An arginine stands on a helix of our target, an aldolase from the Rhizobium/Agrobacterium group, offering a charged tip beside a hydrophobic stretch of alanine, leucine and valine. A 90-residue minibinder lays four strands across this helix and its neighbor. Every structure and outcome here is what a prediction model expects, and real binding may differ.

The target's sequence: MLFFRDKHCQVLLLIETEQGDSSDVPDALIFGGTDPAAVYASWRQKNPSSALPVLFHLSAGLDHDDFAALLARLMALKPDGLVLTDASTAADSQRLDALLRVEEARAGLADGSTPFIALLGGNPSGFFQASAIAASSARLIGLGLDEGAVVTAIQAETPHHAQPVLETCRSLVQLAAASANLPAIIQPFSSENADAEADLVKRGFGALIGNSGKAVEMIRAALPPKSGL

The starting binder: MEQVTKTAEEVARLLEENRETLKIVSGNYRDSSGRLQMFAGTRVRDAETGEFYDLLFEYEVEEPGPATLDQILRHVRAGEASVYRFTAPQ

The two are predicted to dock like this:
Amino acid sequence: MLFFRDKHCQVLLLIETEQGDSSDVPDALIFGGTDPAAVYASWRQKNPSSALPVLFHLSAGLDHDDFAALLARLMALKPDGLVLTDASTAADSQRLDALLRVEEARAGLADGSTPFIALLGGNPSGFFQASAIAASSARLIGLGLDEGAVVTAIQAETPHHAQPVLETCRSLVQLAAASANLPAIIQPFSSENADAEADLVKRGFGALIGNSGKAVEMIRAALPPKSGL
Amino acid sequence: MEQVTKTAEEVARLLEENRETLKIVSGNYRDSSGRLQMFAGTRVRDAETGEFYDLLFEYEVEEPGPATLDQILRHVRAGEASVYRFTAPQ
């Protein structure tokens, strides 16, 4: 099961712009876009009392200098975890692990206290290394698939034409996550069909990422009702 | 918290000025070629300006273990380290 700040997380909301709306439907928030720290700062001004776990995108595709500089900025915000995007090798994950050791010490955080998940898709070579990535760090607590990034990377004319590749990617991420005893995570290309979301849960994805308030509502509706309510 | 580039000479000076007080944190990883890499971080005070900087170093090593100041200085002076500097609010 996927946990951030001891909270079981099944529905995550990705916020990539300063215009992102608040929702209490998700279990955790992911801040992305060109400047994730600025997106977070804008969002926090509008949502000063939100207690949801906070995560940040960090792309393995950045130059090493830009990666290190961004991580230092993000760690000053004391996030509950990170989302390593565009992962392509175990070394990408291991480099983040080593940098986190330094940045945790600088921020006064306990060693090993910052978990992360890795998302495959933005660099398709990561699918050929998926099991090595899944086993690459004790901080890595989930392995995921960004379907939209795959569609862009393969330049399919329509999402329908990408479906055979997306099914292969789903299977690879599920097998790699299972091999390391990790939850599989998916950010579906579209979250406008509750039956499709329920199917992903039944297939064994332990968490889904939506990119809008509507998307996370559809995902939540596809999950079983919480026990005892 | 802007990233600022310094020359190897200036970085080595900052490290030497702070030799008696600095504390080093470090971590290792293996790159995609299997070579062992070091990250090392420390905070220094520039005696000329009174400003504090966070320094981060990345360089190749032969064996795992914690970074030492003399190891960092050796790699910086040889031009073998990537060096990142951030202005720290103090």

That arginine is target Arg95, met at the start by binder Tyr29, Phe39 and Glu58. Each round makes one swap in the parent, the best binder so far.

What happens with Tyr29→Thr, on the binder's first strand? It ranks far worse. Tyrosine lies against target Gln94, Arg95 and Ala98 and hydrogen-bonds to Arg95, while the threonine variant cannot be placed reliably. Threonine keeps a hydroxyl but probably lacks the reach and surface of the ring.

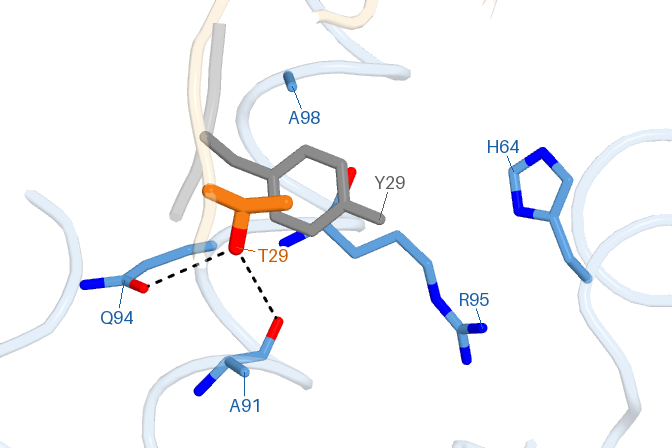
Tyr29→Thr, with the old side chain gray, the new one orange and target residues blue, including Gln94, Arg95 and Ala98. These views use one predicted model apiece and draw its polar contacts as dashes; the text counts only contacts that most of the models share.

How does Gly27→Trp fare on the same strand? Predicted affinity is much lower. Glycine only grazes target Ala98, Arg101 and Val102, and with tryptophan no convincing complex emerges. Having no side chain may be what lets the strand lie close to the helix.

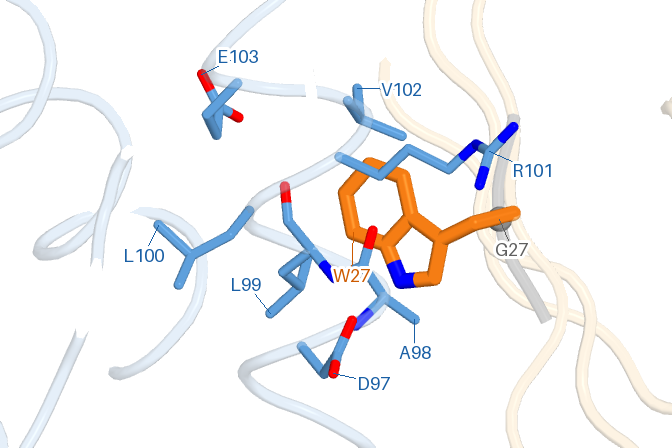
Gly27→Trp overlaid on the parent's pose, near target Ala98, Arg101 and Val102.

What about Val25→Glu, further along that strand? The swap is predicted to be very harmful. Valine rests on target Val102 and Ala105, whereas glutamate leaves the binder's position uncertain. A carboxylate likely pays to shed water against these nonpolar residues and gets little back.

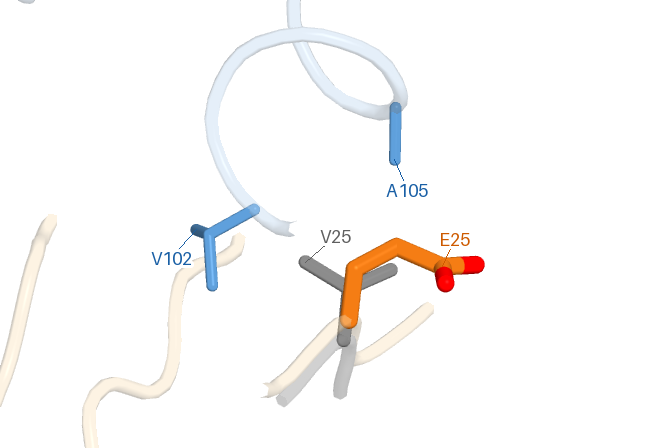
Val25→Glu beside target Val102 and Ala105.

And Asp31→Val, at the strand's other end? This variant is far inferior by the score. Aspartate just brushes target Ala91, yet with valine the model finds no dependable arrangement. So faint a contact does not explain the loss.

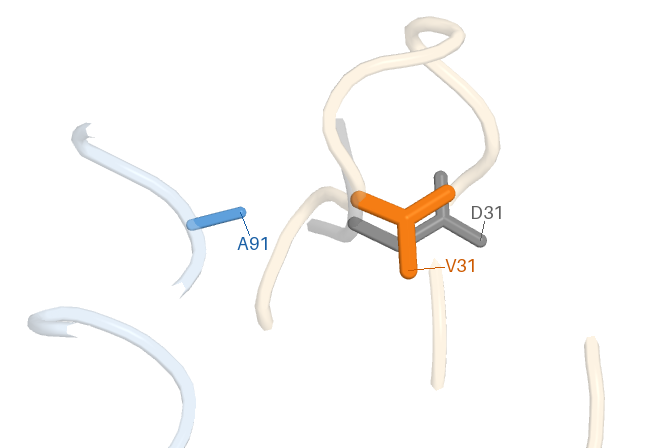
Asp31→Val beside target Ala91.

What does Gly27→Tyr do? It ranks far worse. Glycine's light touch on target Ala98, Arg101 and Val102 gives way to an unreliable complex. Tyrosine and tryptophan together suggest that this gap has no room for a ring.

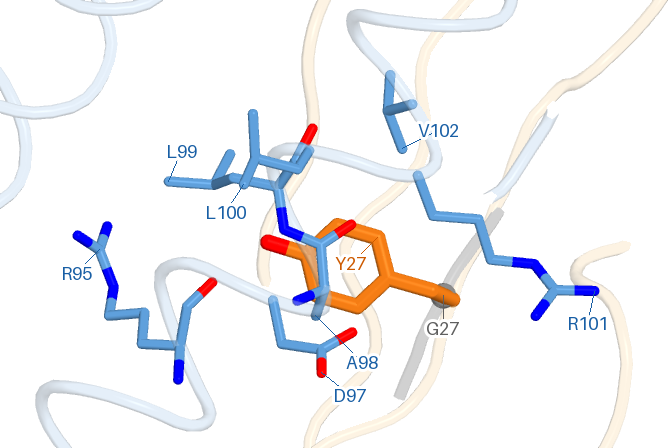
Gly27→Tyr overlaid on the parent's pose, near target Ala98, Arg101 and Val102.

Where does Val25→Tyr land? It is predicted to be harmless but no better, so the starting design remains the parent. Tyrosine keeps valine's contacts with target Val102 and Ala105 and reaches Arg106, which also gains a salt bridge to binder Asp54. Set beside glutamate, this suggests the position accepts bulk if it brings nonpolar surface.

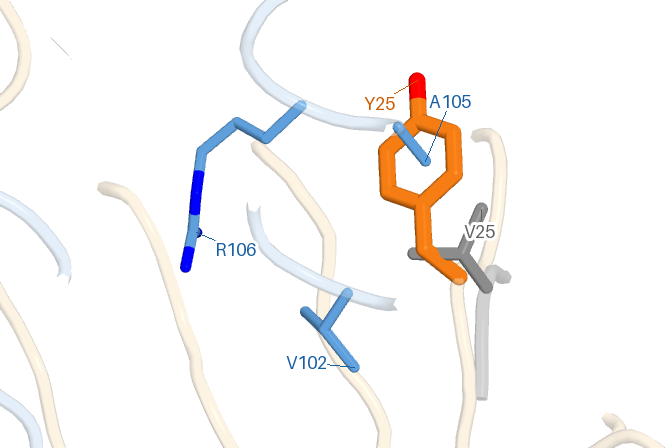
Val25→Tyr with target Val102, Ala105 and Arg106.

On the fourth strand, what comes of Tyr84→Trp? Predicted affinity is much higher, and this variant becomes the parent. Both rings lie against target Asp65 and Ala68, but tryptophan adds a hydrogen bond to the Asp65 backbone. Its broader ring and NH donor plausibly suit this helix better. Elsewhere, binder Val25 meets target Arg101, and target Arg106 gains a salt bridge to binder Asp54 while losing its hydrogen bond to the backbone of binder Leu55. That bridge also appears with Val25→Tyr, so it seems unlikely to explain the gain alone.

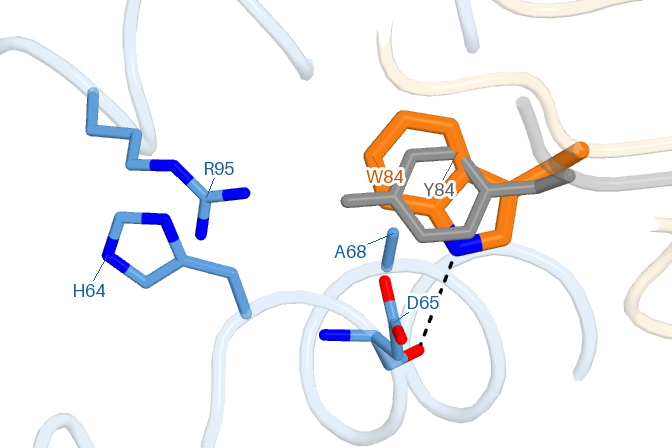
Tyr84→Trp with target His64, Asp65, Ala68 and Arg95.

With Trp84 carried forward, how does Tyr29→Met compare? It is far inferior by the score. Tyrosine's contacts with target Gln94, Arg95 and Ala98 give way to a complex the model cannot settle. Methionine is longer than threonine, so length alone seems insufficient, and the flat ring may be what counts.

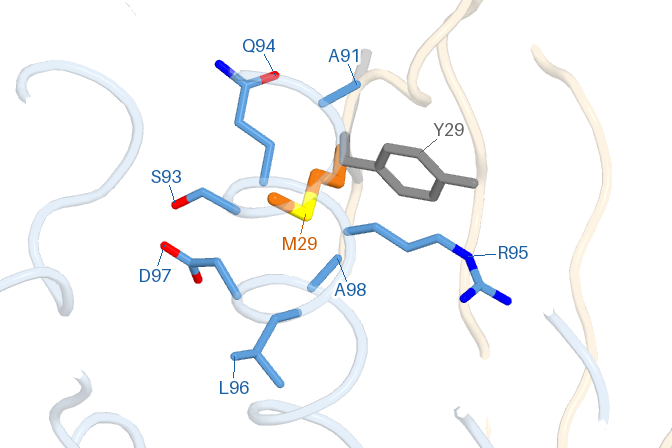
Tyr29→Met overlaid on the parent's pose, near target Gln94, Arg95 and Ala98.

What follows from Asp31→Phe? Predicted affinity is far lower. Aspartate skims target Ala91, and the phenylalanine variant has no trustworthy placement. With valine faring likewise, hydrophobic side chains may be unwelcome here, though the contacts do not say why.

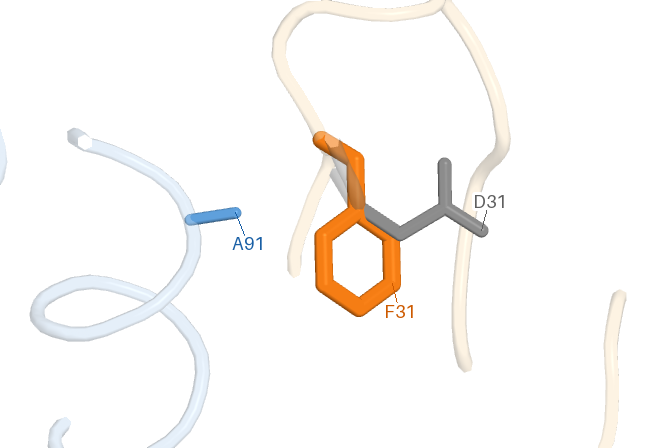
Asp31→Phe overlaid on the parent's pose, near target Ala91.

On the second strand, what is the effect of Gly41→Asn? It is predicted to be strongly harmful. Glycine scarcely meets target Val102, and asparagine leaves the docking in doubt. An added side chain may crowd the helix.

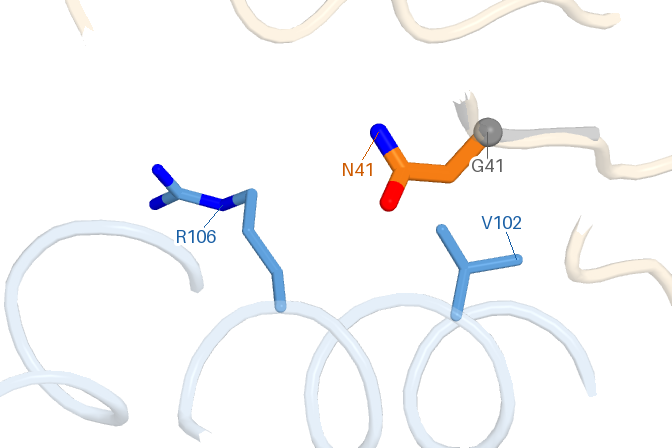
Gly41→Asn overlaid on the parent's pose, near target Val102 and Arg106.

How about Asp54→Glu, on the third strand? It ranks far worse. Both acids lie against target Arg106 and form a salt bridge with it, so the contacts leave the drop unexplained. The longer, more flexible chain may cost more to hold in place. Keeping the charge evidently does not guarantee keeping the rank.

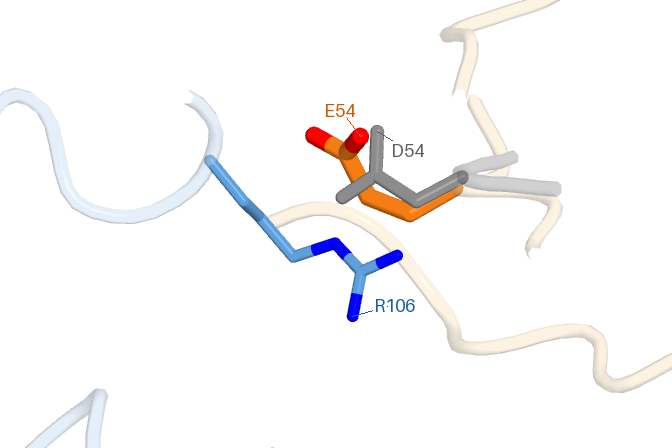
Asp54→Glu beside target Arg106.

Back on the first strand, what does Ser26→Arg bring? The result is far inferior by the score. In this parent, serine lightly touches target Arg101 and Val102, while arginine yields no credible pose. A long, positive side chain near Arg101 could cause crowding, repulsion or both.

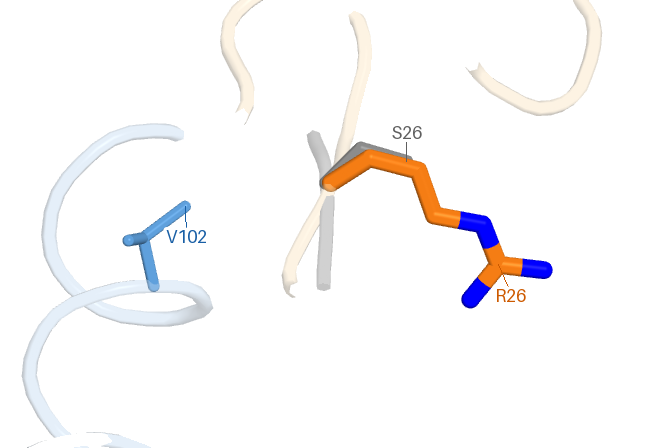
Ser26→Arg overlaid on the parent's pose, near target Val102.

What do you expect of Phe86→Tyr, on the fourth strand? Predicted affinity is about unchanged, and the parent keeps phenylalanine. Either ring rests on target Ala72, and the added hydroxyl appears neither to find a partner nor to get in the way.

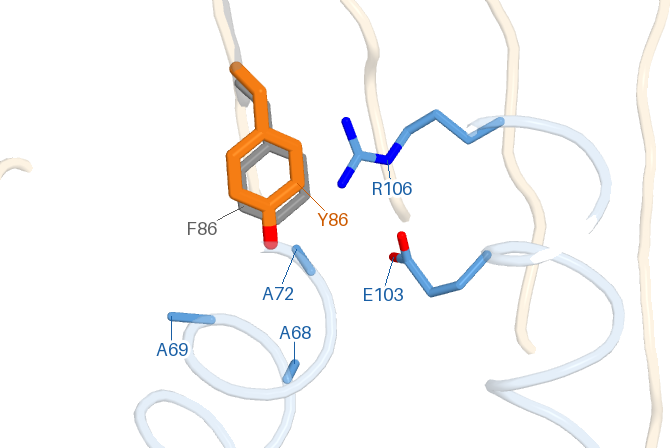
Phe86→Tyr with target Ala69, Ala72 and Arg106.

How does Asp31→Ser turn out? It is predicted to be harmless, without a gain, so aspartate stays. Serine brushes target Ala91 just as aspartate does. Given the valine and phenylalanine results, the position seems to prefer a small polar residue, with the charge optional.

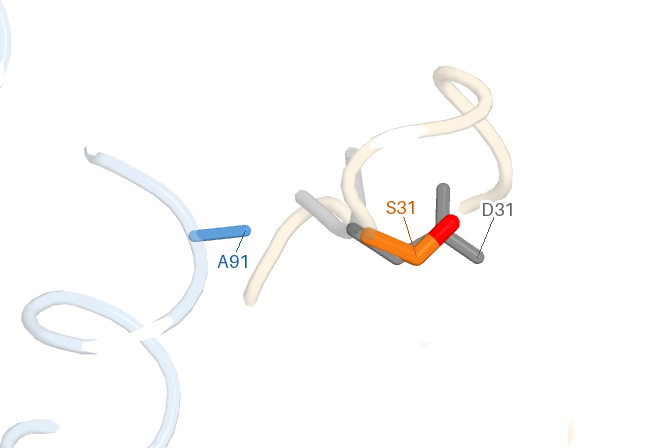
Asp31→Ser beside target Ala91.

And Gly41→Leu, on the second strand? It ranks far worse. Where glycine hardly reaches target Val102, leucine presses on Val102 and Arg106. Binder Met1 also gains target Ala68, and binder Phe39 and Glu58 gain target His64. However, binder Val25 loses target Arg101, binder Leu56 loses target Leu99, and binder Tyr29 no longer hydrogen-bonds to Arg95. Like asparagine, leucine probably takes up space the binder needs to sit close, and the new contacts do not compensate.

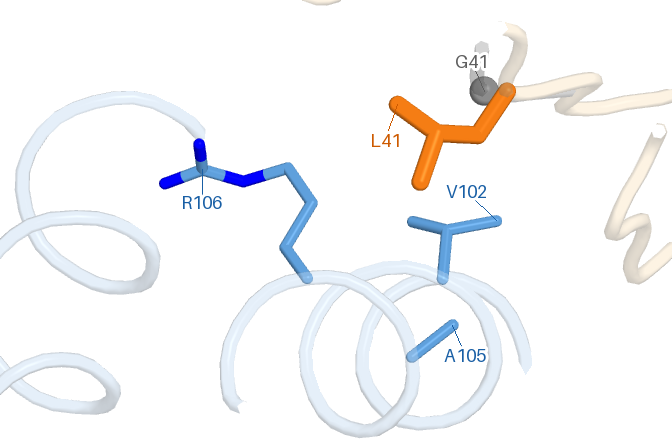
Gly41→Leu with target Val102, Ala105 and Arg106.

What of Phe39→Ile, on that same strand? It is superior by the score and becomes the parent. Phenylalanine touches target Arg95, Ala98 and Leu99, and isoleucine keeps only Ala98 and Leu99. Binder Val25 gains contact with target Val102, while binder Tyr29 gives up target Ala98 and its hydrogen bond to Arg95. These changes do not clearly explain the gain. Isoleucine is compact and well suited to strands, so it may let the sheet settle more comfortably.

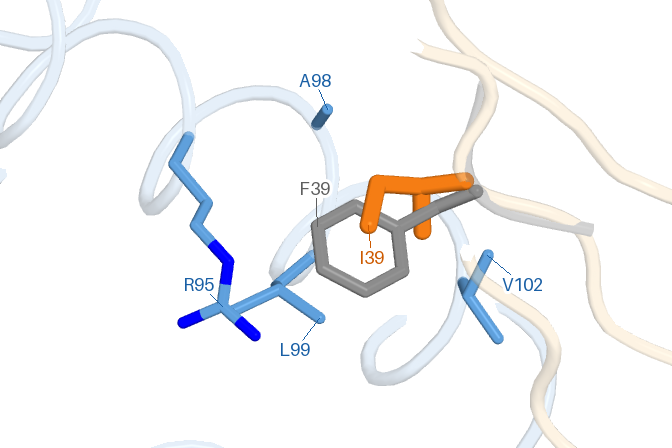
Phe39→Ile with target Arg95, Ala98, Leu99 and Val102.

With Ile39 in place, where does Ser32→Ala, in a binder loop, stand? It ranks about level with the parent, which keeps serine. Serine grazes target Thr89 and Ala91, and alanine grazes only Ala91. The hydroxyl apparently matters little at this edge.

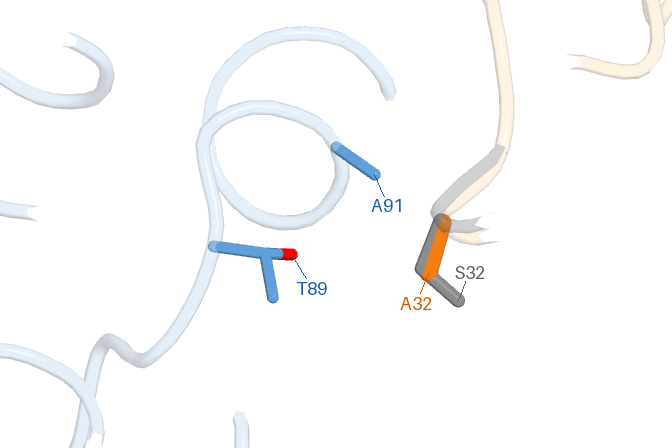
Ser32→Ala beside target Thr89 and Ala91.

The best design overall carries Tyr84→Trp and Phe39→Ile. It ranks far better than the start, and its interface is predicted with confidence.

Its sequence: MEQVTKTAEEVARLLEENRETLKIVSGNYRDSSGRLQMIAGTRVRDAETGEFYDLLFEYEVEEPGPATLDQILRHVRAGEASVWRFTAPQ

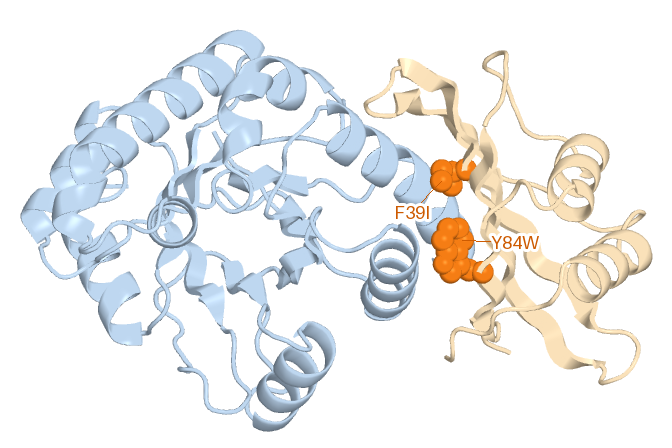
The whole final complex, with the target pale blue, the binder pale orange and the side chains of Ile39 and Trp84 as orange spheres.

So what does this target want from a binder? The predictions favor tryptophan at binder position 84, covering target Asp65 and Ala68 and hydrogen-bonding to Asp65, with phenylalanine or tyrosine at 86 over target Ala72. Along the other helix, they favor binder Tyr29 against target Gln94 and Arg95, isoleucine at 39 against target Ala98 and Leu99, and nonpolar surface at 25 against target Val102 and Ala105. Target Arg106 is better met by aspartate than by glutamate at binder position 54. The modelled interface also includes binder Leu56 on the hydrophobic stretch and a salt bridge from binder Glu58 to Arg95, though no round tests either.

Within the binder, the predictions argue for keeping glycine at 27 and 41, and against threonine or methionine at 29, glutamate at 25, arginine at 26 and hydrophobic residues at 31. They favor a sheet that lies close to the helices, with large side chains only where the target leaves room.